# Substitutions in a minibinder against a Roseobacteraceae GFA family protein

A phenylalanine on a β-strand, with basic residues close by, marked the site on this GFA family protein from Roseobacteraceae. A three-helix minibinder lay with its first helix across that ring. All structures and binding effects described here were computational predictions, not measurements.

Target sequence: MATSSQTCRHRFRLLRLWESPRESAFTPLGIRYQITGSPFLAVHCHCESCRRVTGSPMTSYFGVGRAQMKWKGSRSFYKSSPGVTRGSCGQCGTPLHYMSTRWPGEMHLLAATLDDLTLYKPTAHVHWAERVPWLIWNDGLPKHDGRAP

Starting binder: GVYDEEDKESLIMMIESFSDKELLKMLEEYKEKLKNGKLTDQEFYNLFEEAVKEVIEERKKKQ

Backbone model:
Amino acid sequence: MATSSQTCRHRFRLLRLWESPRESAFTPLGIRYQITGSPFLAVHCHCESCRRVTGSPMTSYFGVGRAQMKWKGSRSFYKSSPGVTRGSCGQCGTPLHYMSTRWPGEMHLLAATLDDLTLYKPTAHVHWAERVPWLIWNDGLPKHDGRAP
Amino acid sequence: GVYDEEDKESLIMMIESFSDKELLKMLEEYKEKLKNGKLTDQEFYNLFEEAVKEVIEERKKKQ
């Protein structure tokens, strides 16, 4: 028996400053985000909490100011620790972002949710000391045991 | 602005574990960051202040 899954189709774009958001002719179920301008951060995070919330051995993030973003559709939030919330698609649970009182006004997004994966340009691995032992990361990027300097 | 009610919900969740004293201290720290340019997003600060006030007021109702 085929199971009808409500798969959210997310459309996530990183827009340059001169580009307008493009409205899709198809209105997919789920959430969209659009970003104007450039991210100020792009890292591969190996920390345990990120691994657990995604169920993945590593999580690729990019950071923008919340003011650079437009959202369409509903997000769900949960408090993962004091001063930290994580957002997900309200329909399907796809993890989307991380926010912290440590970085007021910033939003860190999971790069794997971008429609165009080539837009993500990581510069480093962070929390490297917490990495899983069964995957080898040989991409030539700097590896920081904690946060990037 | 680009902030919505979901942003406020998220802020309330983010801060509800902190004491009243800690929340008011954060508010002062963010205000100082606005003054010296380390925080430029005035709309974020305004929404954060609203969230702090709501958390403190809800605690008073439950006392």

The binder had 63 residues, and every residue numbered higher below belongs to the target. Each mutant was made from, and compared with, the working design, meaning the best one up to that point.

## M14L

M14L, in the first helix, reduced predicted binding. Met14 had stretched across the target's Gly83, Val84 and Thr85 to Met99, Ser100 and Thr101. Leucine lost Met99, Ser100 and the main-chain hydrogen bond with Gly83, and the binder's Ser10 lost its bond to Thr85. A shorter, branched side chain probably fitted this surface less well, so methionine stayed.

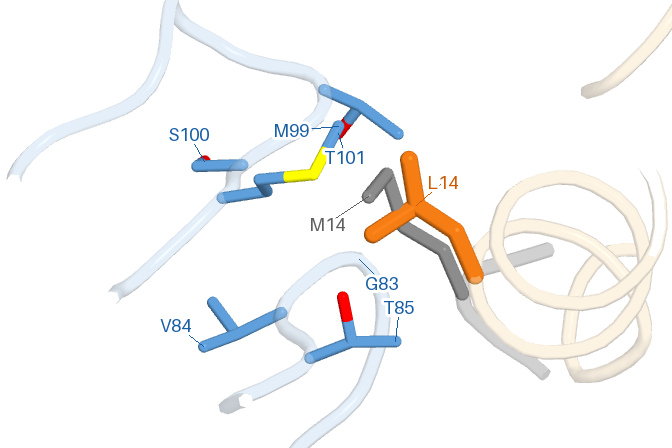
M14L beside the target's Gly83, Thr85 and Met99, with the old side chain gray, the new one orange and target residues blue. Only one of the repeated predictions is pictured each time, with dashes for its possible hydrogen bonds; the text counts only contacts that most of the models share.

## D4E, M13T and F44L

Together, D4E, M13T and F44L sharply reduced predicted binding. The mutant could not be placed reliably on the target, so its contacts were unknown. Previously, Asp4 had paired with Arg75, Met13 had covered Phe77, Tyr78 and Thr85, and Phe44 had rested against Pro104 and Gly105. Shrinking both hydrophobic side chains may have cost packing, but no substitution could be blamed individually.

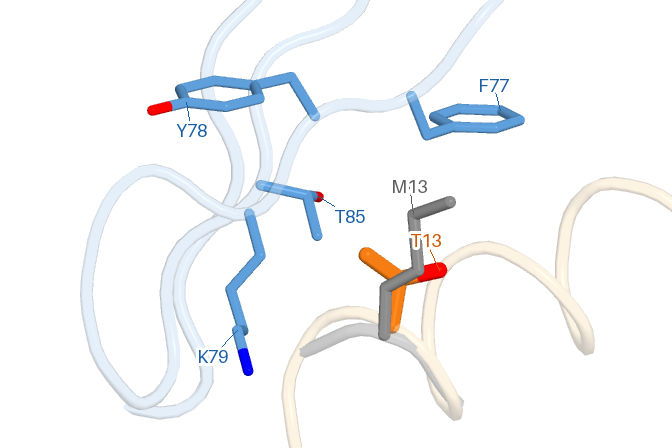
M13T with the target's Phe77, Tyr78, Lys79 and Thr85.

## Y30D

Predicted binding was greatly reduced by Y30D, in the second helix. Tyr30 had leaned against Pro104 and hydrogen-bonded to the backbone of Thr101. Aspartate lost that bond and only grazed the proline. Replacing a broad ring with a short, charged group likely left this target loop poorly covered.

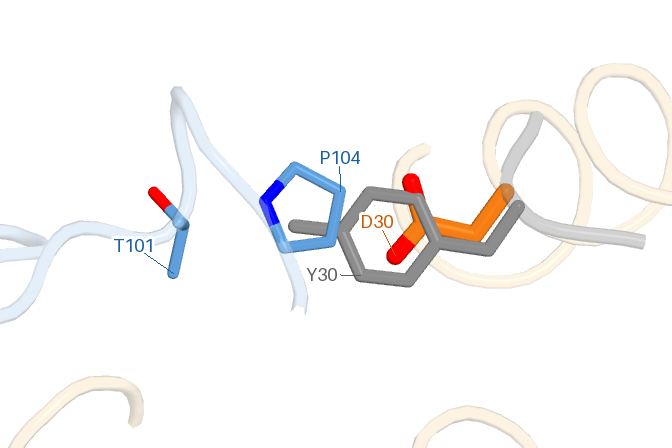
Y30D with the target's Thr101 and Pro104.

## V2Y, Y3V and Y30F

The mutant carrying V2Y, Y3V and Y30F showed reduced predicted binding. In the N-terminal loop, Tyr2 kept the backbone bond to Arg66 and lay against that residue, while Val3 all but lost touch with it. Phe30 still met Pro104 but had no hydroxyl to offer Thr101. That missing bond was a plausible cause, though the loop changes could also have contributed.

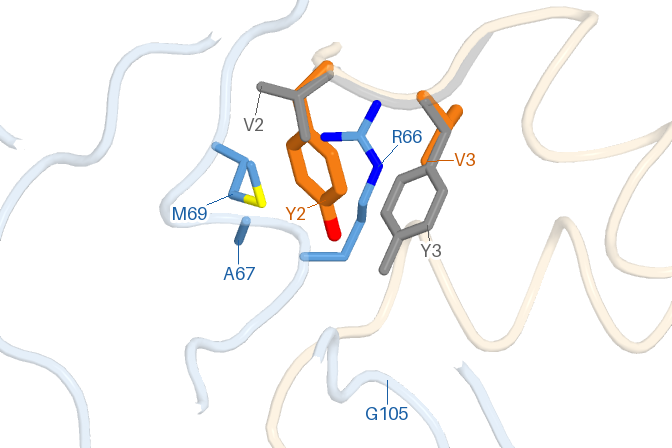
V2Y and Y3V with the target's Arg66, Ala67, Met69 and Gly105.

## E6D, M14G and Y30W

Combining E6D, M14G and Y30W also reduced predicted binding. Asp6 preserved glutamate's salt bridge and backbone bond to Arg75. Gly14 kept the main-chain bond with Gly83 but gave up all of methionine's packing, and Trp30 touched Thr101 and Pro104 without tyrosine's hydrogen bond. The losses at 14 and 30 looked the likelier causes, although none was isolated.

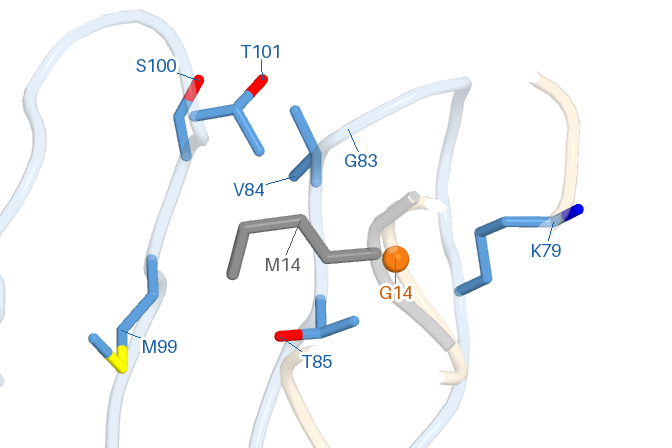
M14G with target residues including Gly83, Thr85, Met99 and Thr101.

## E6F

With E6F alone, predicted binding was reduced. Glu6, early in the first helix, had nestled against Ser74, Arg75 and Phe77, engaging both the charge and the backbone of Arg75. Phenylalanine, which can do neither, scarcely reached the arginine. The binder's Val2 also left Arg66 and Ala67, and new contacts from Lys33 and Asp41 evidently did not compensate.

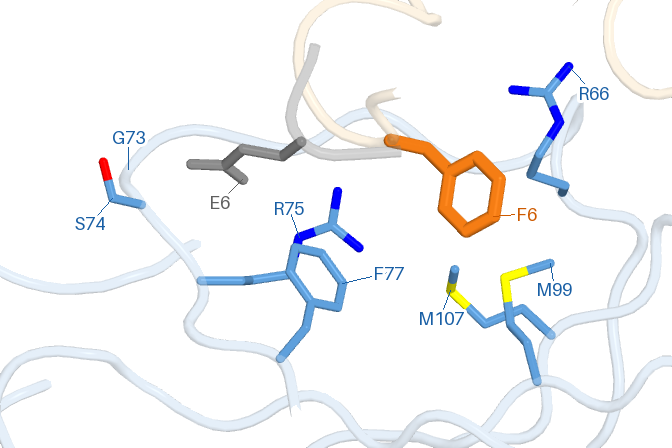
E6F near the target's Ser74, Arg75 and Phe77.

## E16Q

E16Q left predicted binding essentially unchanged. The neutral amide gave up the salt bridge from Glu16 to Lys79, while the binder's Ser17 gained contact with Pro82. This ion pair seemed to contribute little net benefit, and the working design kept glutamate.

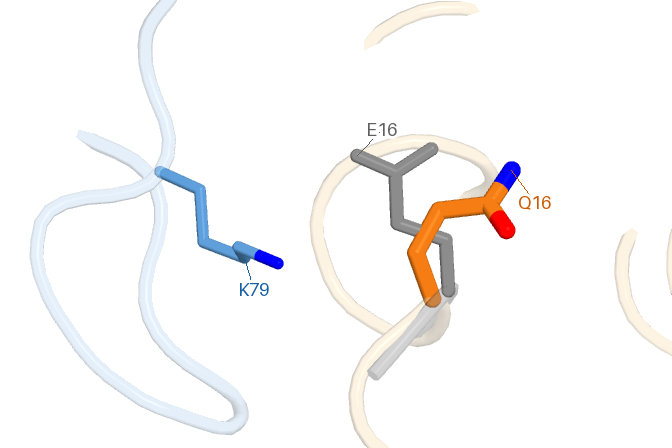
E16Q with the target's Lys79.

## D7W, M13A and M26Y

A large reduction in predicted binding followed D7W, M13A and M26Y. No trustworthy arrangement of the complex emerged. The substitutions removed the carboxylate that had bridged Arg66 and Arg75, cut back the side chain covering Phe77, and put a ring where Met26 had touched Thr101. Any of these could have been responsible.

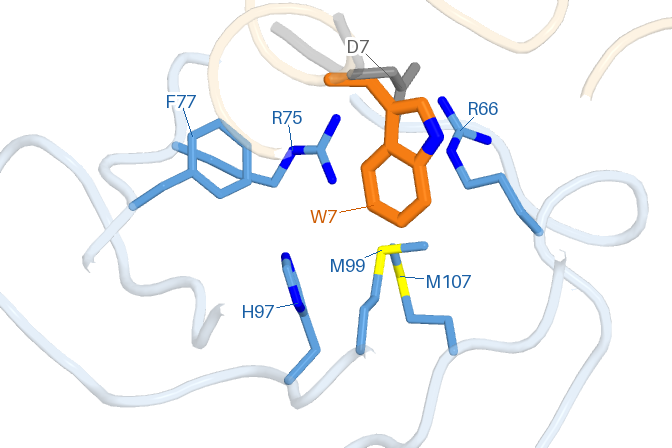
D7W, with the mutant laid onto the earlier design's pose, near the target's Arg66, Arg75 and Phe77.

## E6N

E6N made no appreciable difference to predicted binding. Asparagine kept the packing against Ser74, Arg75 and Phe77 and the bond to the Arg75 backbone, with a hydrogen bond replacing the salt bridge. Set beside E6F, this suggested that position 6 needed a well-fitting polar group more than a charge. The substitution was not carried forward.

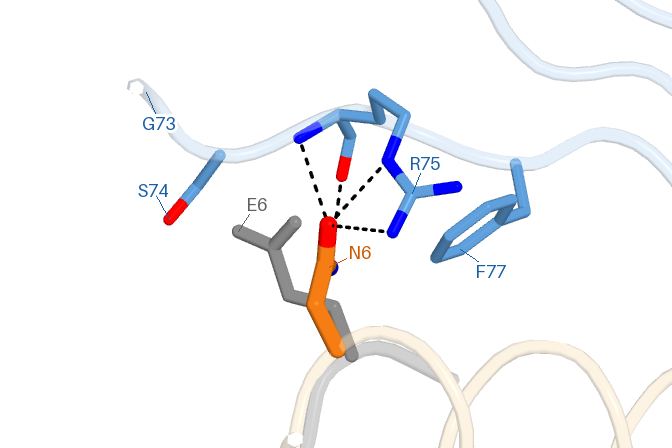
E6N with the target's Gly73, Ser74, Arg75 and Phe77.

## S10E

S10E improved predicted binding. Ser10, in the middle of the first helix, had touched Phe77 and hydrogen-bonded to Thr85. Glutamate did both and also lay against Thr85 and Met99, although the binder's Met14 lost contact with Val84. The longer side chain probably filled space that serine had left open while retaining a polar tip. This mutant became the working design.

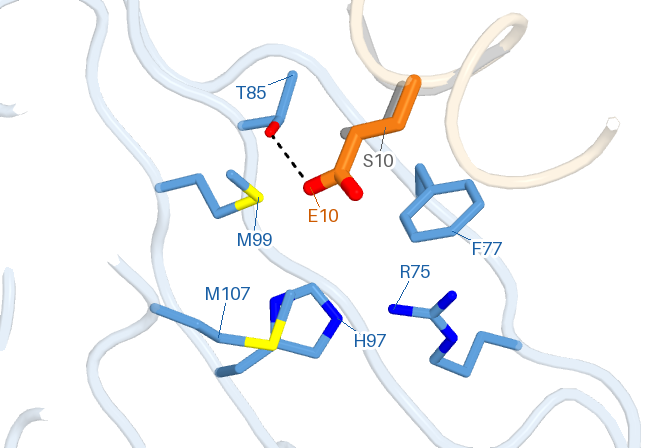
S10E with target residues including Phe77, Thr85 and Met99.

## E6Q, M13L and S17D

On the Glu10 background, E6Q, M13L and S17D improved predicted binding. Gln6 traded the Arg75 salt bridge for hydrogen bonds to the backbone of Gly73 and Arg75. Leu13 covered Phe77, Tyr78, Lys79 and Thr85, as methionine had. In the loop after the first helix, Asp17 formed a salt bridge with Lys79, which serine had only brushed. The new polar contacts offered a reasonable explanation, but the credit could not be divided. All three substitutions entered the working design.

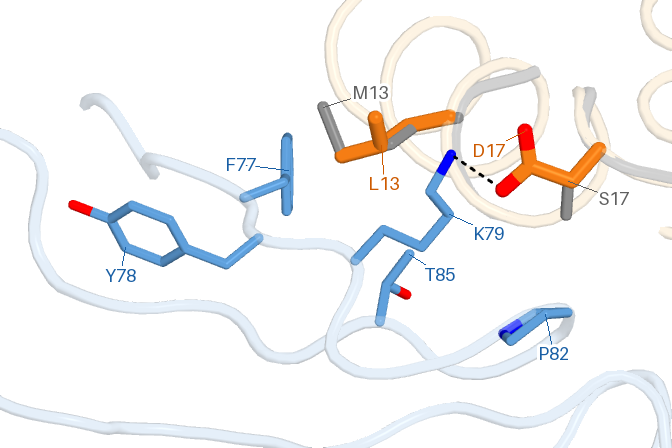
M13L and S17D with the target's Phe77, Tyr78, Lys79, Pro82 and Thr85.

## Q6Y, Y30I and F44M

Predicted binding was heavily reduced with Q6Y, Y30I and F44M. Tyr6 bonded to Ser74 but lost glutamine's bonds to the target backbone. Ile30 and Met44 still reached Pro104, though the Thr101 hydrogen bond was gone. Lost backbone bonds at both ends of the site, along with the removal of the rings beside the proline, may have added up.

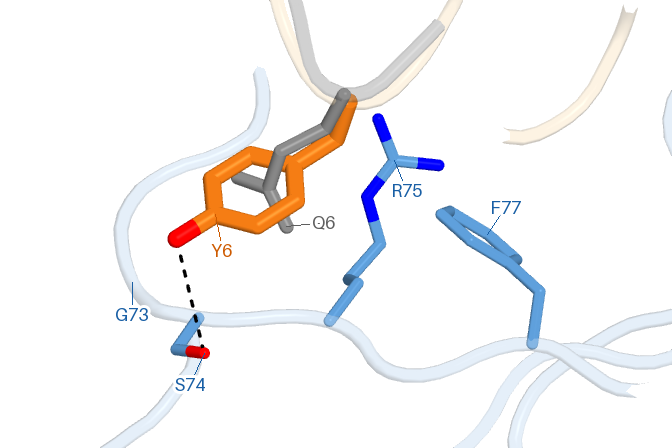
Q6Y with the target's Gly73, Ser74, Arg75 and Phe77.

## E10A, L13M and L24K

The set E10A, L13M and L24K reduced predicted binding. Ala10 kept Phe77 and bonded to Thr85 through its backbone, but no longer packed against Thr85 or Met99. Met13 also lost Thr85, and Gln6 lost its bond to Gly73. Position 24 had no lasting target contact with either residue. The result was consistent with a need for length at 10, without isolating it.

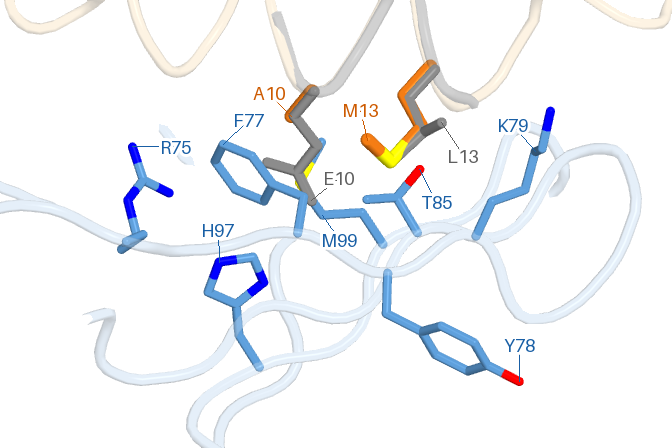
E10A and L13M with target residues including Phe77, Thr85 and Met99.

## K61R

After K61R, predicted binding was about the same. Neither lysine nor arginine engaged the target from this spot at the end of the third helix, and the charge was conserved. Lysine was retained.

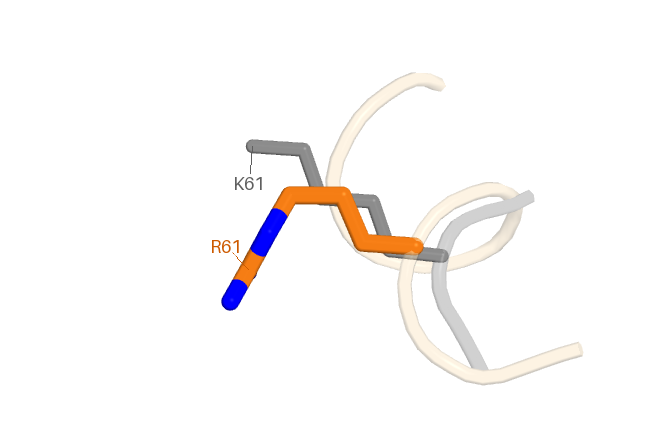
K61R, with no target residue close enough to be drawn.

## Q6H, M14Q and D17W

Q6H, M14Q and D17W reduced predicted binding severely. His6 kept only Phe77, losing the backbone bonds. Gln14 held on to Gly83 and hydrogen-bonded to Thr85 but withdrew from Met99, Ser100 and Thr101. Trp17 spread over Lys79, Ser81 and Pro82 at the expense of the salt bridge. With losses at every substituted position, the damage was probably shared.

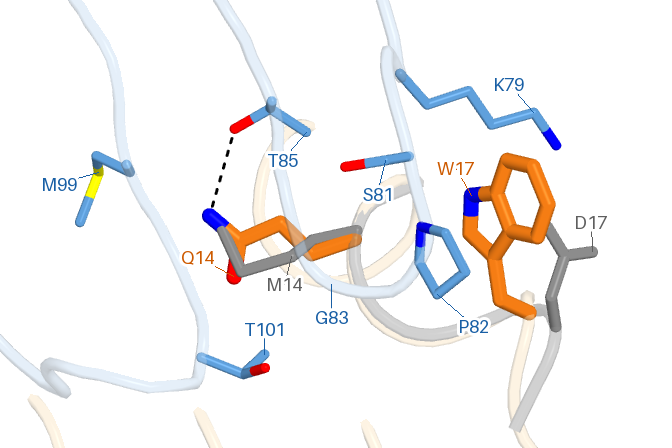
M14Q and D17W with target residues including Lys79, Pro82, Gly83 and Thr85.

## Y3E

Y3E had no clear effect on predicted binding. Whereas Tyr3 had rested against Arg66, glutamate moved to Lys70 and Trp71 and bonded to the latter's backbone. Val2 let go of Arg66, which instead paired with the binder's Asp41 and Glu43. The N-terminal loop appeared able to exchange one set of contacts for another, and Tyr3 stayed.

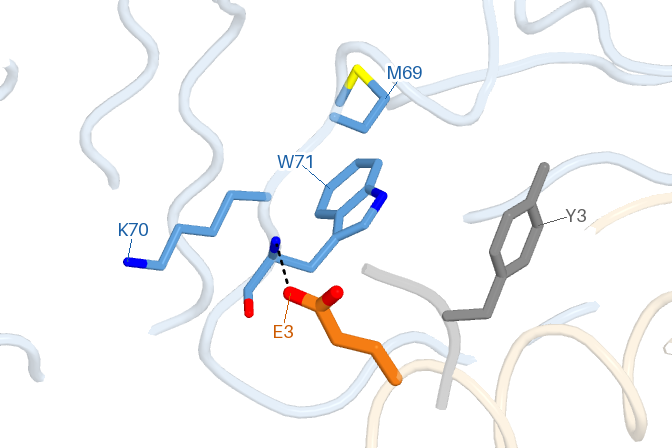
Y3E, with the old binder laid onto the new pose, beside the target's Met69, Lys70 and Trp71.

## L34A

L34A, in the second helix, reduced predicted binding. Neither side chain made sustained contact with the target, so the interface contacts did not explain the result. Leucine may have helped hold the binder's helices in position, and it was kept.

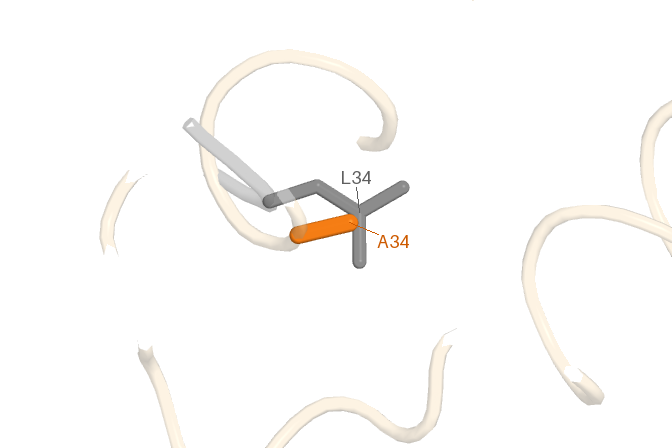
L34A, with no target residue near enough to be shown.

## E9V

Predicted binding held steady with E9V. Valine touched Phe77 from the first helix just as glutamate had, suggesting that this contact relied on the side chain's carbon atoms and not its charge. The working design retained Glu9.

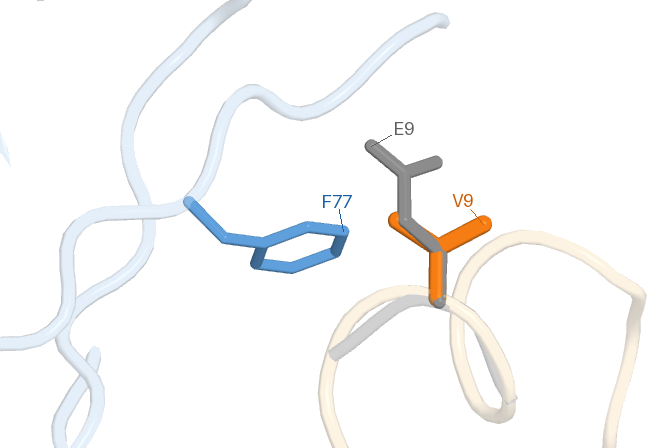
E9V with the target's Phe77.

## F18W

F18W reduced predicted binding. Tryptophan met Pro82 and Gly83 from the loop after the first helix, as phenylalanine had. The binder's Leu39 gained contact with Pro104, while Met14 lost Ser100. The larger ring may have disturbed neighbouring packing, but these small shifts explained little. Phe18 stayed.

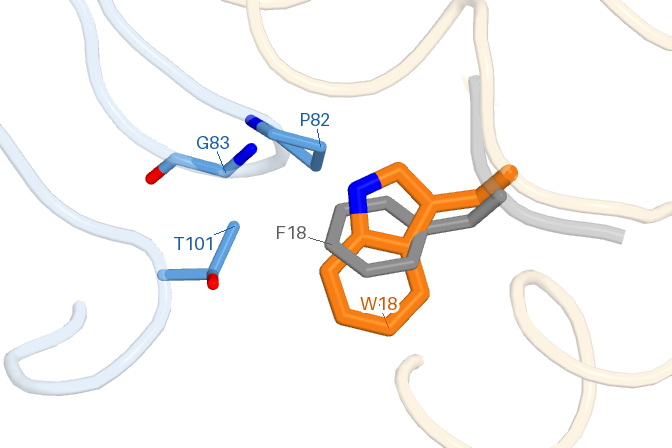
F18W with the target's Pro82, Gly83 and Thr101.

## The final design and what the target wants

The best design carried E6Q, S10E, M13L and S17D. Its predicted binding was improved over the start, and its interface was modelled with confidence.

Final binder: GVYDEQDKEELILMIEDFSDKELLKMLEEYKEKLKNGKLTDQEFYNLFEEAVKEVIEERKKKQ

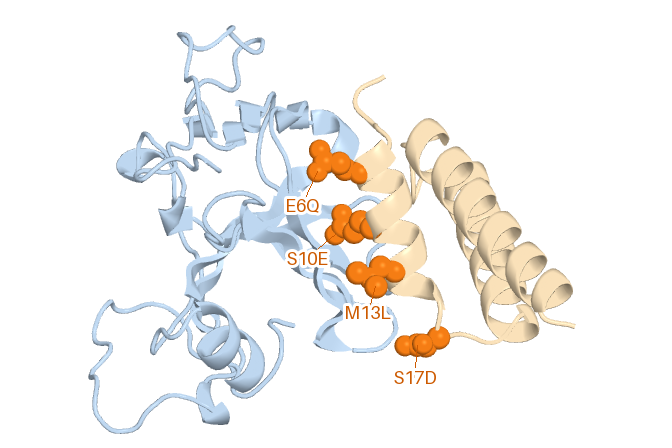
The whole final complex, with the target pale blue, the binder pale orange and the side chains that differ from the start shown as orange spheres.

The predictions favored a first helix that covered the target's Phe77, Thr85 and Met99 closely. That meant a long side chain with a polar tip at 10, as in glutamate, and a sizeable hydrophobic one at 13, leucine or methionine. At 14 they favored methionine, reaching from Gly83 to Thr101, over even leucine.

Around this core, they favored an amide or carboxylate at 6 able to bond to the backbone near Arg75; every mutant with a ring there fared worse. Asp7 facing Arg66 and Arg75, and Asp17 facing Lys79, supplied complementary charge, though neither was tested alone. At the proline-containing loops, the preferred residues were phenylalanine at 18 against Pro82 and tyrosine at 30, whose ring covered Pro104 while it bonded to Thr101. Phe44 also met Pro104 but was only changed in combinations.

Positions 3, 9, 16 and 61 tolerated the substitutions tried. The predictions argued against a short acid at 30, a bulkier ring at 18, and trimming Leu34, even though it lay outside the interface.